Student: The target is a thioesterase domain-containing protein from Actinomycetota, and the site is a patch of strands with adjoining loops. The binder is an antibody Fv.

Target sequence: MANAEQPSDPPAAKPDGAALARGWLESSPFVALLGIRLERMEPDRADLSMPFSDSLPTLGDIVHGGAISSLIDTAAATAAWSGAEVPERPRASTVGLTVDFLAPARRQGLAAHARVVRRGGTGLCFCQVSVAADDGTQVALALVTYQL

Starting design: VH: EVQLQESGPSLVKPSQTLSLTCSVTGDSVTDDAWSWIRKFPGNKLEYMGYISVDGFTYYHPSLKSRISITRDTSKNQYYLQLNSVTTEDTATYYCASQQKMVWGAGTTVTVSS VL: DIVLTQSPATLSVTPGDSVSLSCRASQSIYSTLHWYQQKSHESPRLLIKYADELESGIPSRFSGSGSGTDFTLSINSVETEDFGMYFCQQREPFSSTFGGGTKLEIK

Predicted complex (target, then binder):
Amino acid sequence: MANAEQPSDPPAAKPDGAALARGWLESSPFVALLGIRLERMEPDRADLSMPFSDSLPTLGDIVHGGAISSLIDTAAATAAWSGAEVPERPRASTVGLTVDFLAPARRQGLAAHARVVRRGGTGLCFCQVSVAADDGTQVALALVTYQL
Amino acid sequence: EVQLQESGPSLVKPSQTLSLTCSVTGDSVTDDAWSWIRKFPGNKLEYMGYISVDGFTYYHPSLKSRISITRDTSKNQYYLQLNSVTTEDTATYYCASQQKMVWGAGTTVTVSS
Amino acid sequence: DIVLTQSPATLSVTPGDSVSLSCRASQSIYSTLHWYQQKSHESPRLLIKYADELESGIPSRFSGSGSGTDFTLSINSVETEDFGMYFCQQREPFSSTFGGGTKLEIK
Repeated sequence: MANAEQPSDPPAAKPDGAALARGWLESSPFVALLGIRLERMEPDRADLSMPFSDSLPTLGDIVHGGAISSLIDTAAATAAWSGAEVPERPRASTVGLTVDFLAPARRQGLAAHARVVRRGGTGLCFCQVSVAADDGTQVALALVTYQL
Repeated sequence: EVQLQESGPSLVKPSQTLSLTCSVTGDSVTDDAWSWIRKFPGNKLEYMGYISVDGFTYYHPSLKSRISITRDTSKNQYYLQLNSVTTEDTATYYCASQQKMVWGAGTTVTVSS
Repeated sequence: DIVLTQSPATLSVTPGDSVSLSCRASQSIYSTLHWYQQKSHESPRLLIKYADELESGIPSRFSGSGSGTDFTLSINSVETEDFGMYFCQQREPFSSTFGGGTKLEIK
């Protein structure tokens, strides 16, 4: 149940959330499987891409909704960490993911733009993510609740 | 039919800011993503960046410290601003629709002292 | 960045000839390649999307083929209106690259 350790701030350098997120994106087998790349990160904001590959479609040429949802989840987590300090024992998970699929993405790479719209007092992050194809088509909008 | 028209100065001095306007007709500037592309002497094309449907901007890494792309929905226009230009920025500048893949006719900008 | 290499740099042909233009990518781009035509003093015109899909309104003498790294634009029986520059484009979500172009000229 309770692991309510107070944050401590020793004089030694500590990793920040942006560094943690870069490490996870570079080392995650699932991120590599999908070809997800970090394009830009600022506090509370992350832009990721998922270039098209023949492994992403569900049937024929349409990018799988699960791949799009995975891009969204990854982008939200990155944005949530980008503005955070890393605790000594980080525990984080996606708590909720709601995706509205607005248009199909046929043989296209995708860009996800995530931003933290609110941070709660217990480490909850409420993120908004939008996804567009490289032709500019708006493919999805999402809300993600991420627990740091 | 969507049409794009670039406008702005044809001559800019080094170190100044290049500002171009793209006027969009036949479509709303909010219904597409809009890019800027330039063609250097010698026919080399460079994709400079774009502004997405939801208003986020993406810039070529070599330009990201100098470039800004913005839009004005009330005028149905979007804009390029390129700071601190040099003679190497001499090019024909095109605006383009990402979704429809339609380009303007281009405007030639010379950077010269 | 993905590099697109077009060849030849110039093709000199007589109207009625059939020609093929090459675009080669430095890594696989699957089928995400597009072809444009640009005549003097005109805006570029999209001819082919996704390697082989002819754009609406483009004459059927134009066709595209290829996937992966090697792509071809073919013009069957060149007409006088076809002379000009041809270039290929690949797009990624945050960037795009273009080939150096092929000039199709009358000889």

How should I read the trials?

Tutor: All structures and outcomes come from computation, and none is confirmed by experiment. Binder residues carry HC or LC for the heavy or light chain, numbered sequentially along each, while unprefixed residues are the target's. Each trial alters the template, the best design so far.

At the start, CDR-H3 meets the loop around D135, CDR-L1 lies against F52, CDR-L2 faces R106 and R107, and CDR-L3 covers the strands at S49 and A111.

Student: What does the first trial, HC D32Y in CDR-H1, do?

Tutor: Predicted affinity falls sharply. The aspartate only grazes D135, and with tyrosine the binder cannot be placed reliably, so there are no new contacts to explain the loss. The starting design remains the template.

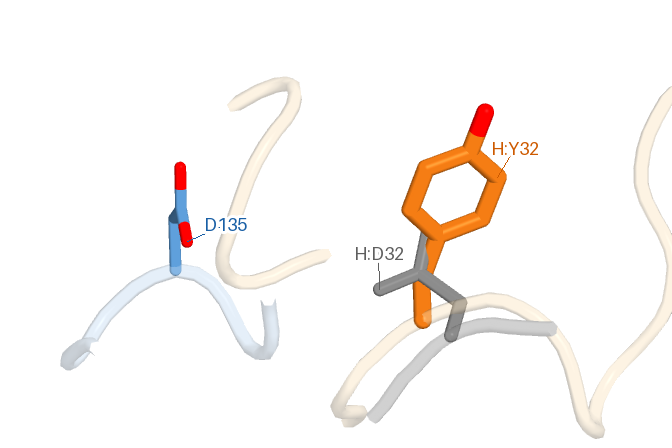
HC D32Y near D135, with the old side chain gray, the new one orange and target residues blue. These views use one predicted model apiece and draw its polar contacts as dashes; the discussion ignores those that don't recur across predictions.

Student: And HC V53Y/LC E92Q, in CDR-H2 and CDR-L3?

Tutor: The pair comes out ahead in the prediction, and both mutations enter the template. The valine scarcely reaches G136 and Q138, whereas the larger tyrosine rests against A132 and Q138. LC Q92 gives up the glutamate's salt bridge to R37 and just brushes D134, while LC P93 loses contact with A111. The added packing may outweigh these losses, but neither mutation can be credited alone.

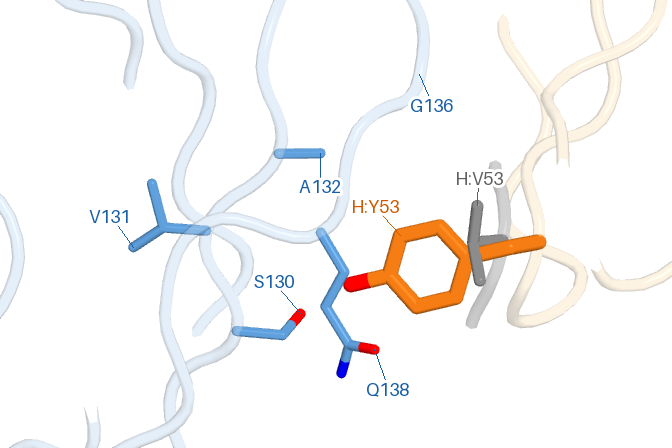
HC V53Y with S130, V131, A132, G136 and Q138.

Student: How does LC F94L fare in CDR-L3?

Tutor: It is less likely to bind, by the model, so the phenylalanine stays. Leucine keeps E39 and A111 but misses S49. Next door, LC P93 gains P51 and A111 and loses D134. A broad ring probably covers these strands better than a smaller, branched side chain.

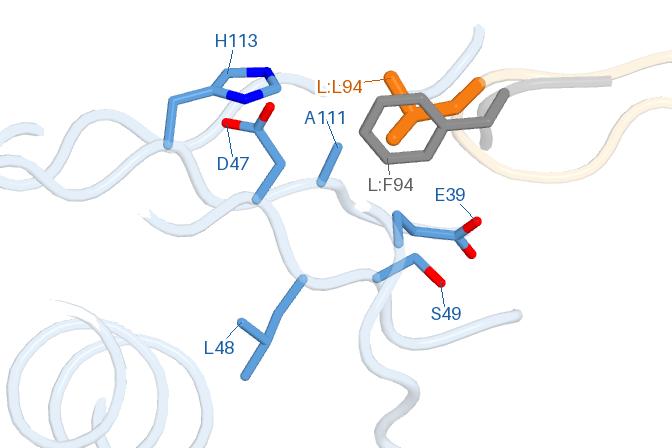
LC F94L with E39, S49, A111 and nearby strand residues.

Student: What about HC F56W/LC Y50I, in CDR-H2 and CDR-L2?

Tutor: Predicted affinity decreases, and neither is kept. HC F56 touches D47 and H113, but tryptophan retains only H113. LC I50 still lies against R107, yet lacks the tyrosine's packing with Q108 and its hydrogen bonds to both residues. Either mutation, or both, could be responsible.

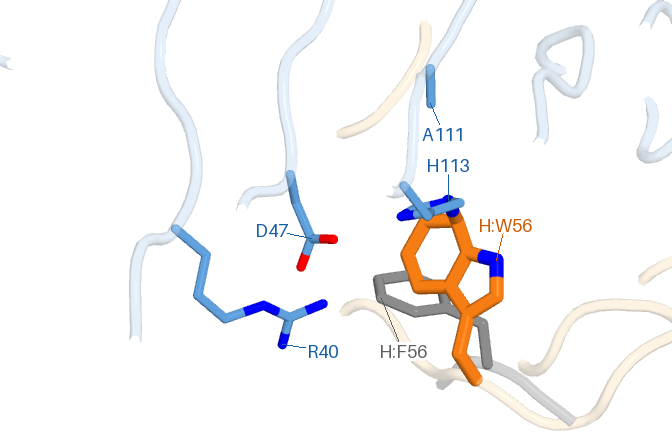
HC F56W with R40, D47, A111 and H113.

Student: What happens with HC Q99T/LC Y30R, in CDR-H3 and CDR-L1?

Tutor: This is predicted to be severely damaging, and the template stands. HC Q99 packs against D135, bonds to it backbone to backbone and hydrogen-bonds to T137, while LC Y30 spans F52, S53 and D54. The mutant has no dependable placement. Disturbing both patches may be too much, though their effects cannot be separated.

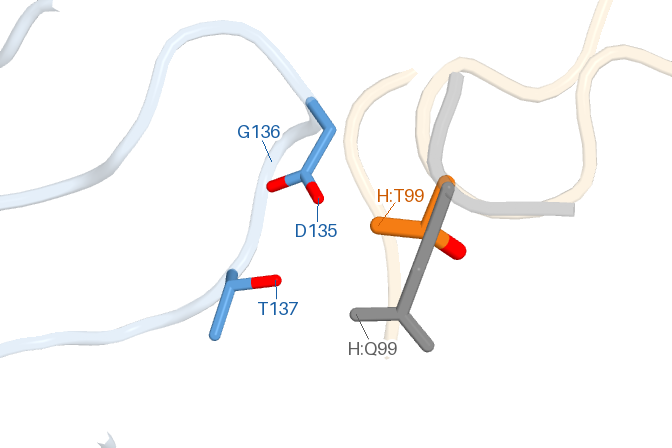
HC Q99T with D135, G136 and T137.

Student: And LC T32Q, in CDR-L1?

Tutor: Predicted affinity rises, so it joins the template. Glutamine preserves the threonine's contact with F52 and adds a hydrogen bond to the backbone of R107, plausibly because its amide reaches farther. Elsewhere, HC F56 picks up R40 and LC P93 picks up P51, while LC Y50 stops packing against Q108.

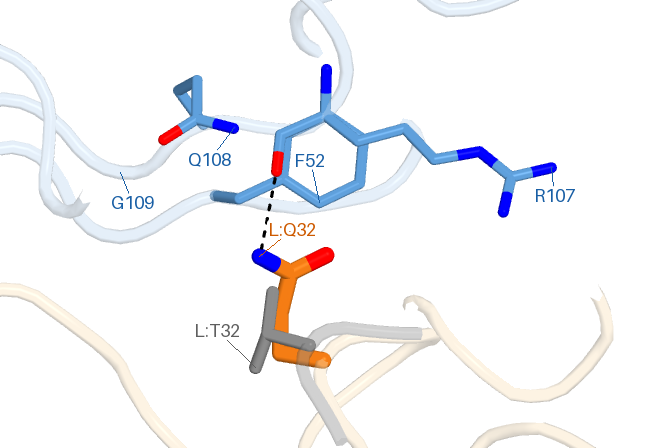
LC T32Q with F52, R107, Q108 and G109.

Student: Back in CDR-L3, what does LC P93V/LC F94R do?

Tutor: It comes out far behind in the prediction and is dropped. The proline nestles among S49, P51, G109, L110 and D134, whereas valine merely skims R37 and P51. Arginine forms salt bridges with E39 and D47 but loses the phenylalanine's contacts with S49, A111 and H113. The new charge pairs apparently cannot replace so much close packing.

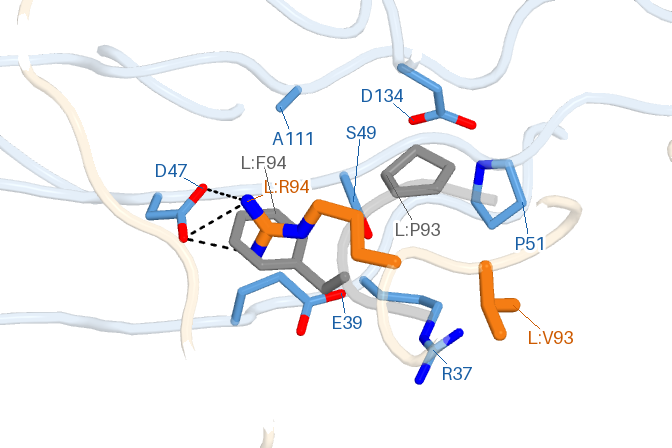
LC P93V/LC F94R with R37, E39, D47, S49, P51, A111 and D134.

Student: How about LC Q92M in the same loop?

Tutor: Predicted affinity falls, so glutamine stays. In the current template, LC Q92 sits against P51 and F52 and hydrogen-bonds to the F52 backbone. Methionine keeps only P51, and HC F56 loses R40. Similar length seems insufficient without the amide.

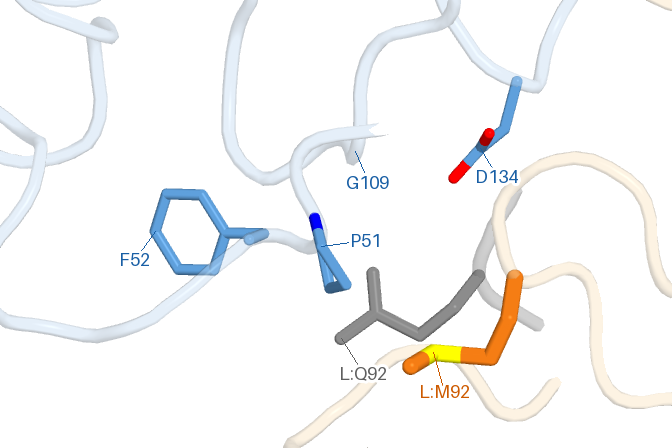
LC Q92M with P51, F52, G109 and D134.

Student: And a small polar residue there, LC Q92S?

Tutor: That also comes out behind the template in the prediction and is set aside. Serine loses P51 and F52, leaving a faint contact with D134. Its hydroxyl can form hydrogen bonds, but the side chain is probably too short to reach that backbone.

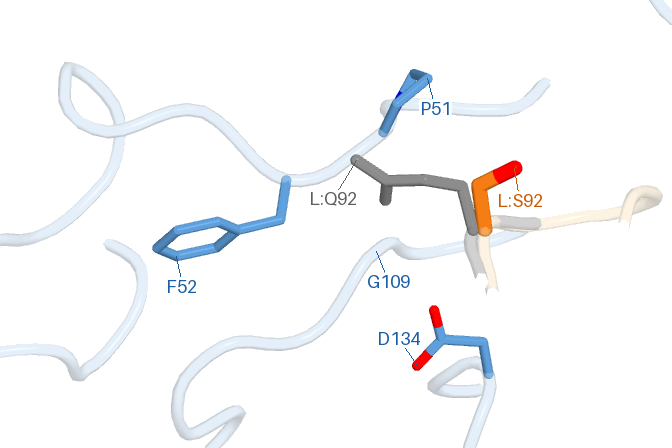
LC Q92S with P51, F52, G109 and D134.

Student: What does HC D32Y do on the current template?

Tutor: Here it is predicted to be advantageous, and it is carried forward. Aspartate hardly meets D135 and G136, while tyrosine settles against G136, whose lack of a side chain can let a ring approach closely. HC A33 gains a backbone-to-backbone hydrogen bond with D135, and HC Y53 gains G136. The hydrogen bonds from HC Q99 to T137 and LC Y50 to Q108 disappear.

Since the first trial, the template has acquired HC V53Y/LC E92Q/LC T32Q. These may seat the binder so that the ring fits, though which of them matters is unresolved.

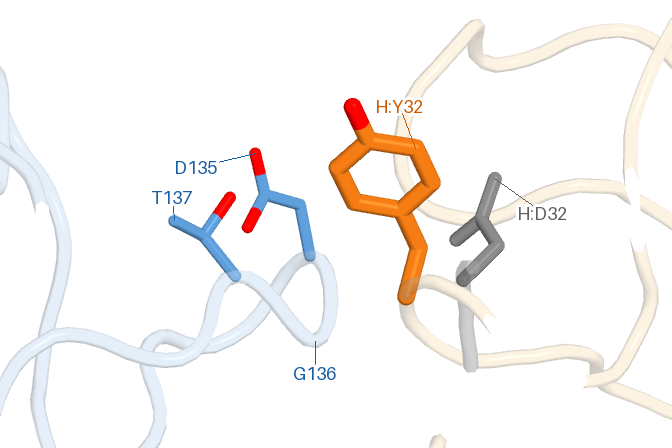
HC D32Y with D135, G136 and T137.

Student: What comes of LC P93F, in CDR-L3?

Tutor: By the model, it is less likely to bind, and proline is retained. The contacts with S49, P51, G109, L110 and D134 give way to a glancing touch on R37. Valine also lost them, which suggests that proline's compact shape and constrained backbone matter more than hydrophobicity alone.

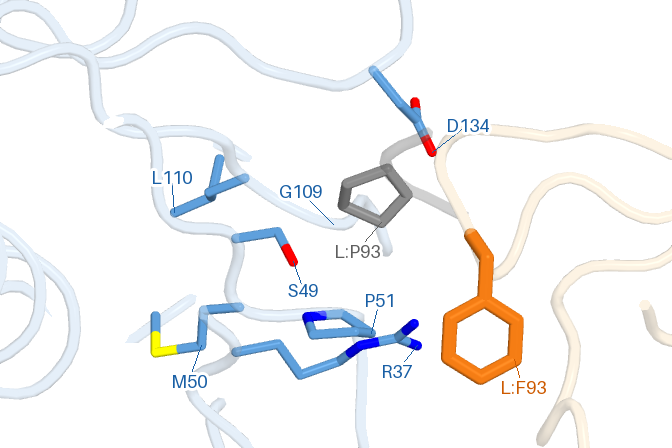
LC P93F with R37, S49, P51, G109, L110 and D134.

Student: And LC E53T, in CDR-L2?

Tutor: Predicted affinity decreases steeply, leaving the template unchanged. Glutamate forms salt bridges with R106 and R107, despite lying near the similarly charged D61. Threonine makes no consistent contact, and the binder shifts on the target. Attraction to the arginines appears to outweigh any repulsion from D61.

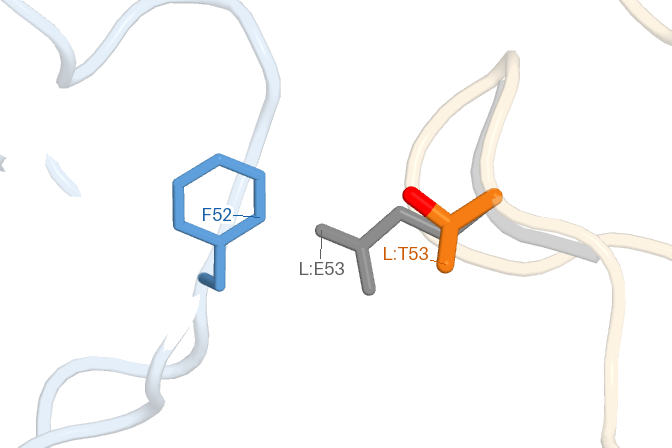
LC E53T with F52, the old binder overlaid on the new pose.

Student: How does LC E53P compare with the template?

Tutor: It is predicted to be highly damaging, so glutamate stays. Both salt bridges vanish, proline finds no stable partner, and LC P93 loses P51. Proline might also strain the loop, but the missing negative charge is the explanation that fits both replacements.

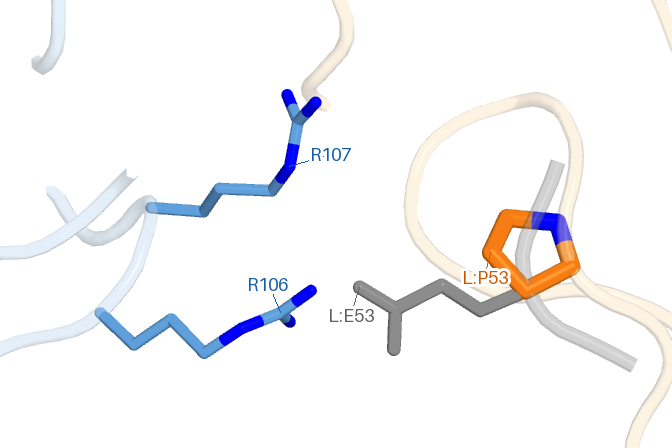
LC E53P with R106 and R107.

Student: What about LC Q92Y, in CDR-L3?

Tutor: Predicted affinity falls a long way, and the mutation is discarded. Tyrosine lies against R37 and P51 and hydrogen-bonds to R37, while LC S31 gains a hydrogen bond to R107. But like methionine and serine, it loses glutamine's packing and backbone bond with F52. That shared loss probably matters, although the contacts do not explain why this drop is larger.

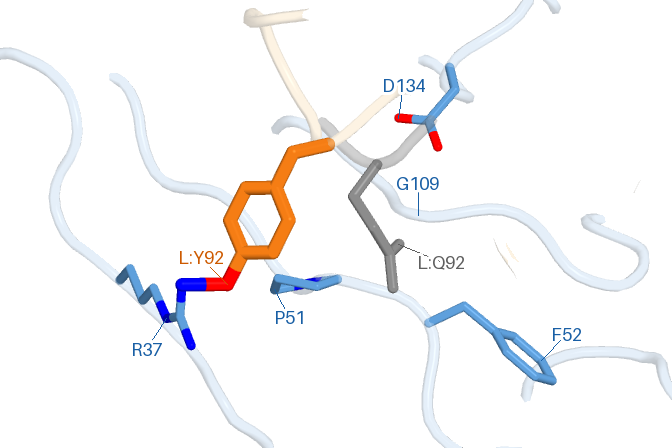
LC Q92Y with R37, P51, F52, G109 and D134.

Student: And HC A33S, in CDR-H1?

Tutor: It is predicted to be tolerated, with essentially no change, and the template keeps alanine. Both residues bond to D135 backbone to backbone, so the added hydroxyl seems to contribute little.

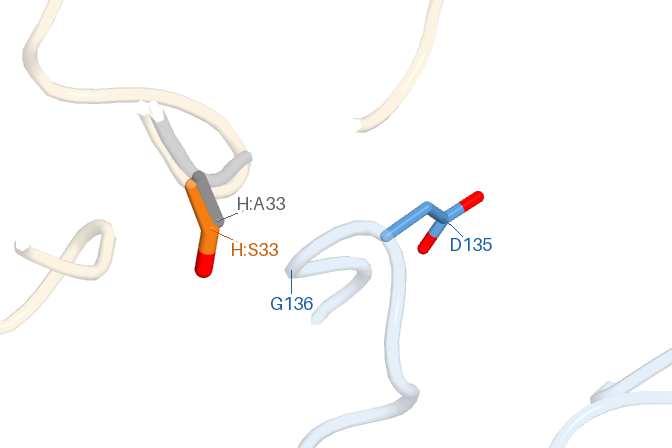
HC A33S with D135 and G136.

Student: Which design is best overall?

Tutor: The one carrying HC D32Y/HC V53Y/LC T32Q/LC E92Q. It comes out far ahead of the start in the prediction, with a confidently modelled interface.

Final design: VH: EVQLQESGPSLVKPSQTLSLTCSVTGDSVTDYAWSWIRKFPGNKLEYMGYISYDGFTYYHPSLKSRISITRDTSKNQYYLQLNSVTTEDTATYYCASQQKMVWGAGTTVTVSS VL: DIVLTQSPATLSVTPGDSVSLSCRASQSIYSQLHWYQQKSHESPRLLIKYADELESGIPSRFSGSGSGTDFTLSINSVETEDFGMYFCQQRQPFSSTFGGGTKLEIK

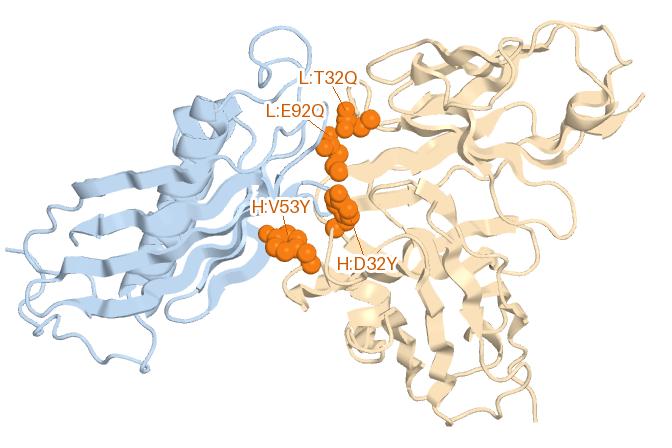
The final complex, with the target pale blue, the binder pale orange and side chains that differ from the start as orange spheres.

Student: So what does this target want from a binder?

Tutor: The predictions favor negative charge facing R106 and R107, supplied by LC E53, with LC D52 also pairing with R107. They favor amides that reach the target's backbone, LC Q32 to R107 and LC Q92 to F52. Over the strands, they prefer compact LC P93 beside aromatic LC F94. Around G136 and Q138, they favor the rings of HC Y53 and HC Y32, though the former was introduced only in a pair and the latter helped only after other mutations.

HC F56, HC Q99, LC Y30 and LC Y50 also look worth keeping, on the evidence of paired mutations. The predictions argue against removing the charge of LC E53, replacing the amide of LC Q92, or trading the close fit of CDR-L3 for bulk or new salt bridges.